# Substitutions in a minibinder against acyl carrier protein

Acyl carrier protein from Enterobacteriaceae posed a problem of mixed chemistry: its helical surface set exposed isoleucines beside acidic side chains. A binder had to cover the hydrocarbon without stripping water from carboxylates that it could not pair. Every structure here was predicted, and every effect on binding was a computational judgement of the modelled interface, not a measurement.

Target sequence: MNTLKNILNDVFGISLSDIKDSSTLEELGLDSISIIEYQIETERAFNLKQGSLSFTNQDNFTSIMGKIKGVKNE

Starting binder, 85 residues: SKSRSEMLKEFRAERKRIAKKRKEARKILKAMKKFIKENPEFRGMPVEVLVEEFGGMFDRAVELGMEVYGLSEEEAVEFVYKAIQ

Each trial changed one binder residue in the best design so far.

## Trial 1: K30->Y

Upon K30->Y, the complex was predicted to form more readily. The lysine, in the binder's first helix, had made a salt bridge with target D31 and lain against target I33. Tyrosine hydrogen-bonded to D31 and rested on both residues, suggesting that a ring with a polar tip suited this mixed patch. The substitution was kept.

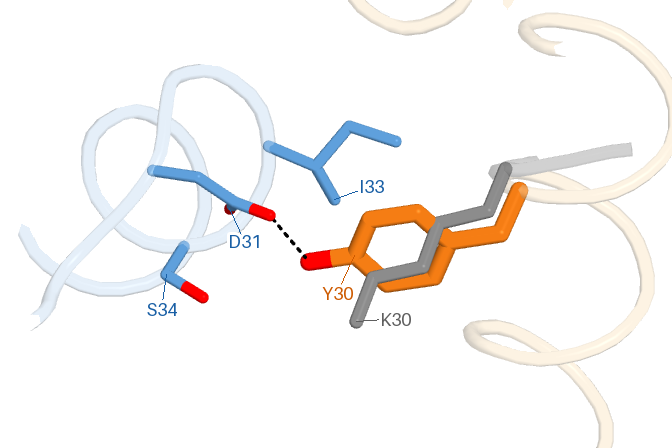
K30->Y beside target D31, I33 and S34, with the old side chain gray, the new one orange and target residues blue. Each close-up shows one of several predicted models, with close polar atoms joined by dashes; the text counts only contacts that most of the models share.

## Trial 2: R22->F

Variant R22->F showed a large loss of predicted affinity. In helix 1, arginine had formed a salt bridge with target E41, which phenylalanine could not replace. The variant could not be placed reliably, so that explanation remained an inference.

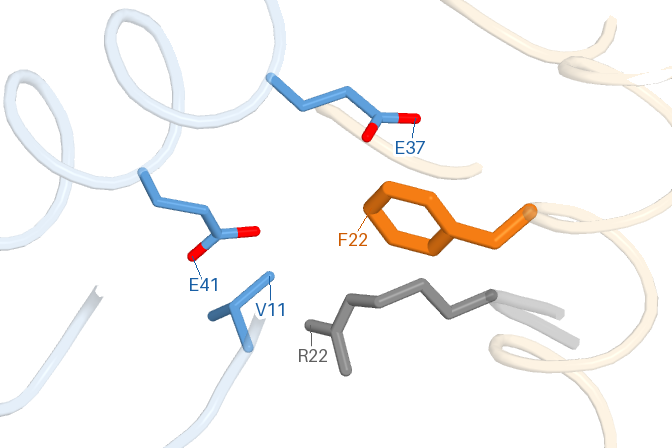
R22->F with target V11, E37 and E41.

## Trial 3: L29->Y

For L29->Y, the computed call was weaker binding. This helix 1 leucine had rested against target I33, whereas the variant had no dependable bound arrangement. Tyrosine may have been too bulky or polar for the contact.

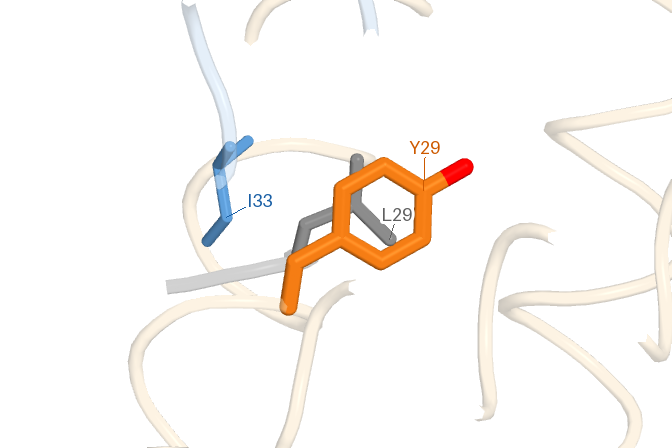
L29->Y with target I33.

## Trial 4: L71->V

With L71->V, the complex was expected to form far less readily. From the loop between helices 3 and 4, leucine had reached target I40 and Q50. The shorter valine perhaps could not, although its placement was too uncertain to tell.

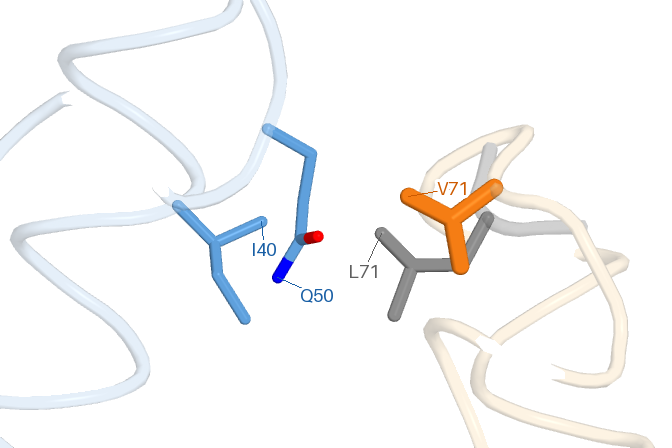
L71->V laid onto the earlier design's pose, with target I40 and Q50.

## Trial 5: F79->W

Variant F79->W lost predicted affinity. Phenylalanine in helix 4 had covered target I36 and I40. No trustworthy complex emerged with tryptophan, whose larger ring may have fitted these isoleucines poorly.

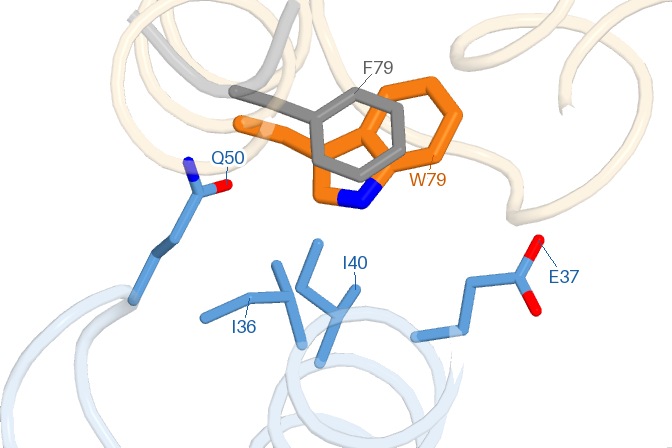
F79->W with target I36, E37, I40 and Q50.

## Trial 6: E75->H

For E75->H, computed binding rose sharply. Both side chains lay against target Q50 from helix 4, while the backbone of binder S72 gained a hydrogen bond to Q50. Removing a negative charge near an acidic target may also have helped. The substitution was carried forward with Y30.

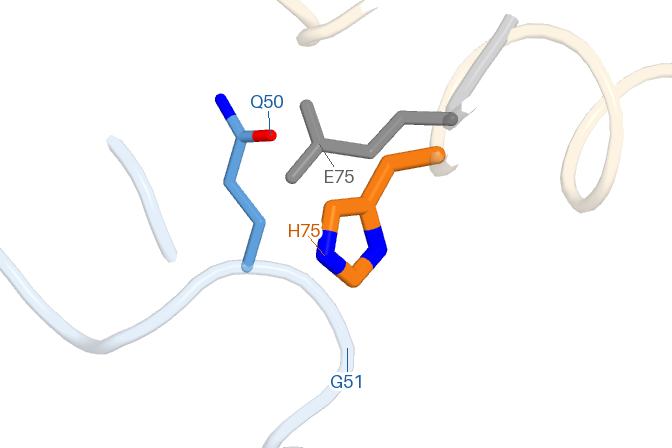
E75->H with target Q50 and G51.

## Trial 7: S72->E

Upon S72->E, the complex was predicted to form about as readily. Either loop residue bonded to target Q50 through its backbone, which probably explained the indifference to the side chain. Serine stayed.

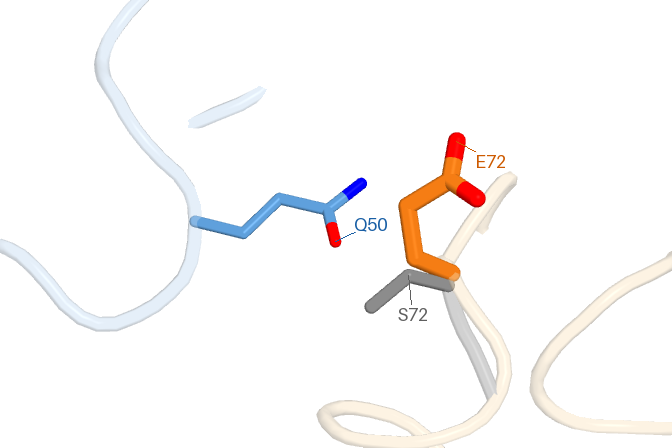
S72->E with target Q50.

## Trial 8: R26->L

Variant R26->L gained predicted affinity. The helix 1 arginine had hydrogen-bonded to the backbone of target V11, contacted F12 and E37, and formed a salt bridge with E37. Leucine only grazed target I33 and E37.

Meanwhile, binder R22 moved its salt bridge from target E41 to E37, leaving V11 and the like charge of target R44. Relief of that repulsion may have outweighed the lost contacts. L26 joined the best design so far.

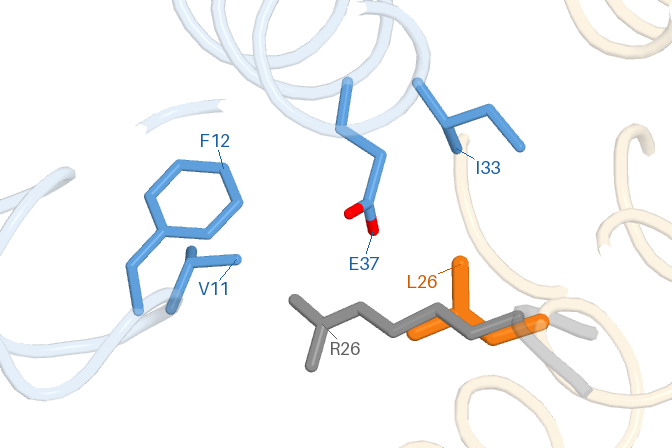
R26->L with target V11, F12, I33 and E37.

## Trial 9: Y30->M

The computed call for Y30->M was much weaker binding. Tyrosine had covered target D31 and I33 and hydrogen-bonded to D31. The variant's position was unresolved, but methionine, unlike tyrosine or lysine, offered that carboxylate no polar partner, a plausible cause.

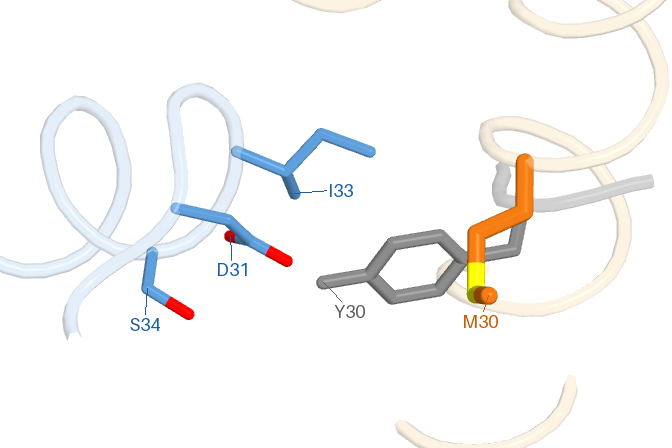
Y30->M with target D31, I33 and S34.

## Trial 10: G70->Y

After G70->Y, the complex was expected to form about as readily. This loop position kept its backbone hydrogen bond to target Q50, and the new ring met target R44. However, binder V68 lost its backbone bond to R44, and binder Y69 lost contact with target E41. The changes apparently cancelled, and glycine was retained.

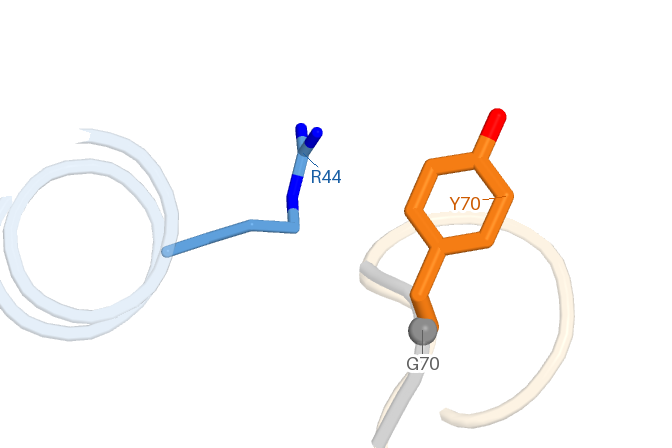
G70->Y with target R44.

## Trial 11: H75->F

Variant H75->F had lower predicted affinity. In the best design so far, histidine hydrogen-bonded to both the backbone and side chain of target Q50. Phenylalanine touched target Q50 and G51 without such bonds, and binder Y69 parted from target E41. Histidine's polar nitrogens therefore seemed to matter.

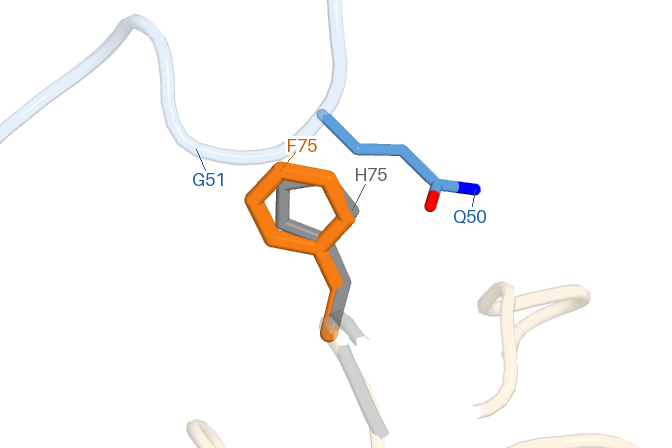
H75->F with target Q50 and G51.

## Trial 12: Y69->H

For Y69->H, computed binding fell steeply. The helix 3 tyrosine had hydrogen-bonded to target E37 and lain across E37, I40 and E41. Histidine bonded to both glutamates but missed I40. Despite new contacts elsewhere, binder K33, V68 and G70 also lost hydrogen bonds. Extra polar pairing apparently could not replace hydrophobic coverage.

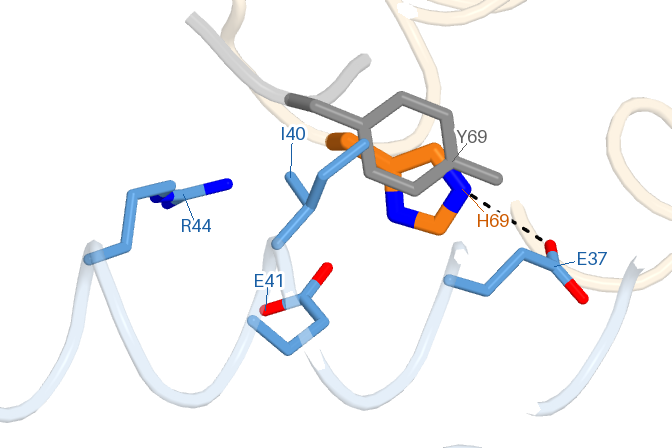
Y69->H with target E37, I40, E41 and R44.

## Trial 13: L29->A

Upon L29->A, the complex was predicted to form far less readily. No reliable geometry emerged, but alanine was probably too short to preserve leucine's contact with target I33. Together with L29->Y, this suggested a need for intermediate, nonpolar bulk.

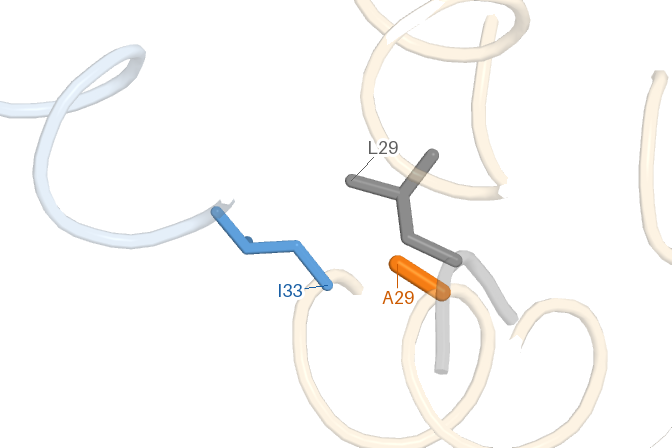
L29->A with target I33.

## Trial 14: S72->T

Variant S72->T left predicted affinity about level. Serine by then bonded to target Q50 through its side chain as well as its backbone. Threonine kept only the backbone bond, implying that the other contributed little. It was not adopted.

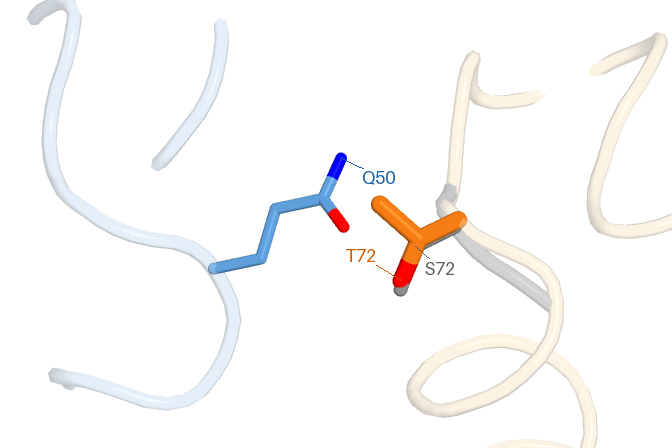
S72->T with target Q50.

## Trial 15: F79->V

For F79->V, the prediction was far weaker binding. Valine retained target I40 but lost I36, and binder K33, S72 and H75 lost hydrogen bonds. New contacts, including binder K82 against I36, seemingly failed to compensate for the missing ring.

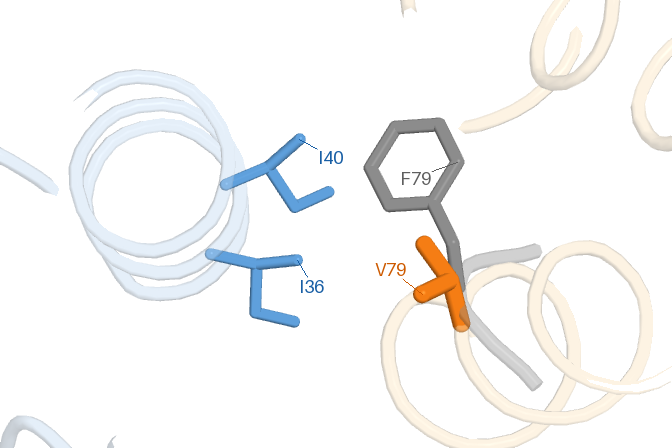
F79->V with target I36 and I40.

## Trial 16: Y69->R

With Y69->R, the complex was expected to form much less readily. Arginine could in principle have paired with target E37 or E41, yet the variant found no convincing placement. Complementary charge was probably a poor exchange for tyrosine's ring against target I40.

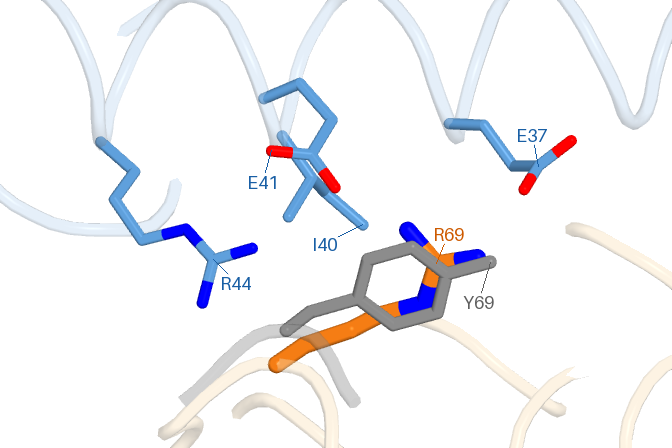
Y69->R laid onto the earlier design's pose, with target E37, I40, E41 and R44.

## Trial 17: F79->Y

Variant F79->Y suffered a large loss of predicted affinity. Tyrosine still covered target I36 and I40, and only the side-chain bond from binder S72 to target Q50 disappeared. The contacts did not explain so large an effect, though burying a hydroxyl among isoleucines may have been costly.

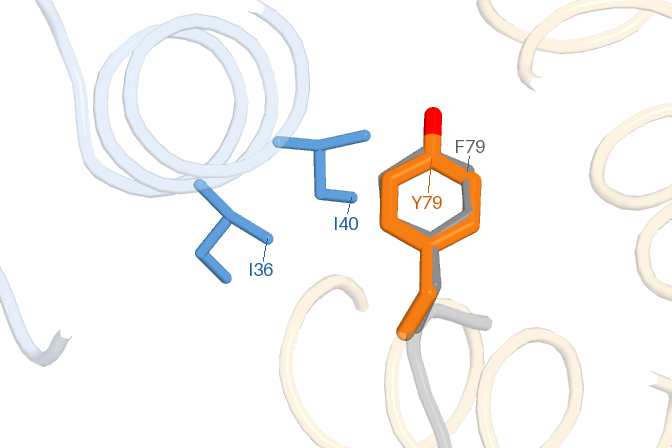
F79->Y with target I36 and I40.

## Trial 18: Y69->F

For Y69->F, computed binding dropped sharply. The ring still met target E37 and I40, but lost its hydrogen bond to E37 and its contact with E41. The residue's backbone bond to target R44 also vanished, as did binder S72's side-chain bond to Q50. The hydroxyl thus appeared to anchor this region.

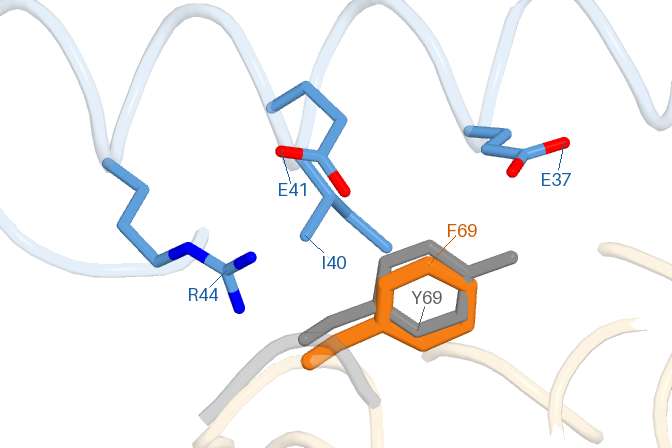
Y69->F with target E37, I40, E41 and R44.

## The design with R26->L/K30->Y/E75->H

The best design overall carried R26->L/K30->Y/E75->H. Its interface was modelled with confidence, and its predicted binding far exceeded that of the start.

Final sequence: SKSRSEMLKEFRAERKRIAKKRKEALKILYAMKKFIKENPEFRGMPVEVLVEEFGGMFDRAVELGMEVYGLSEEHAVEFVYKAIQ

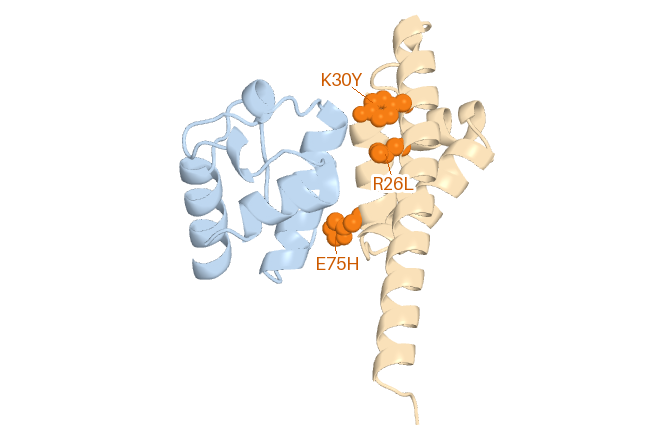
The final complex, with the target pale blue, the binder pale orange and the R26->L/K30->Y/E75->H side chains as orange spheres.

The predictions favored closely sized nonpolar side chains over the target's isoleucines: binder L29 on I33, L71 on I40, and F79 across I36 and I40. Where a target carboxylate bordered an isoleucine, they favored tyrosine, with binder Y30 bonding to D31 and Y69 to E37. They also preferred arginine at binder position 22 near the glutamates, leucine over arginine at 26, and a hydrogen-bonding histidine at 75 beside target Q50.

Binder positions 70 and 72, which bonded through their backbones, tolerated the substitutions tried. The changes to avoid, by these predictions, were shrinking or enlarging the nonpolar anchors, adding a hydroxyl at 79, removing the polar partners at 22, 30 or 75, and giving up either the six-membered ring or the hydroxyl at 69.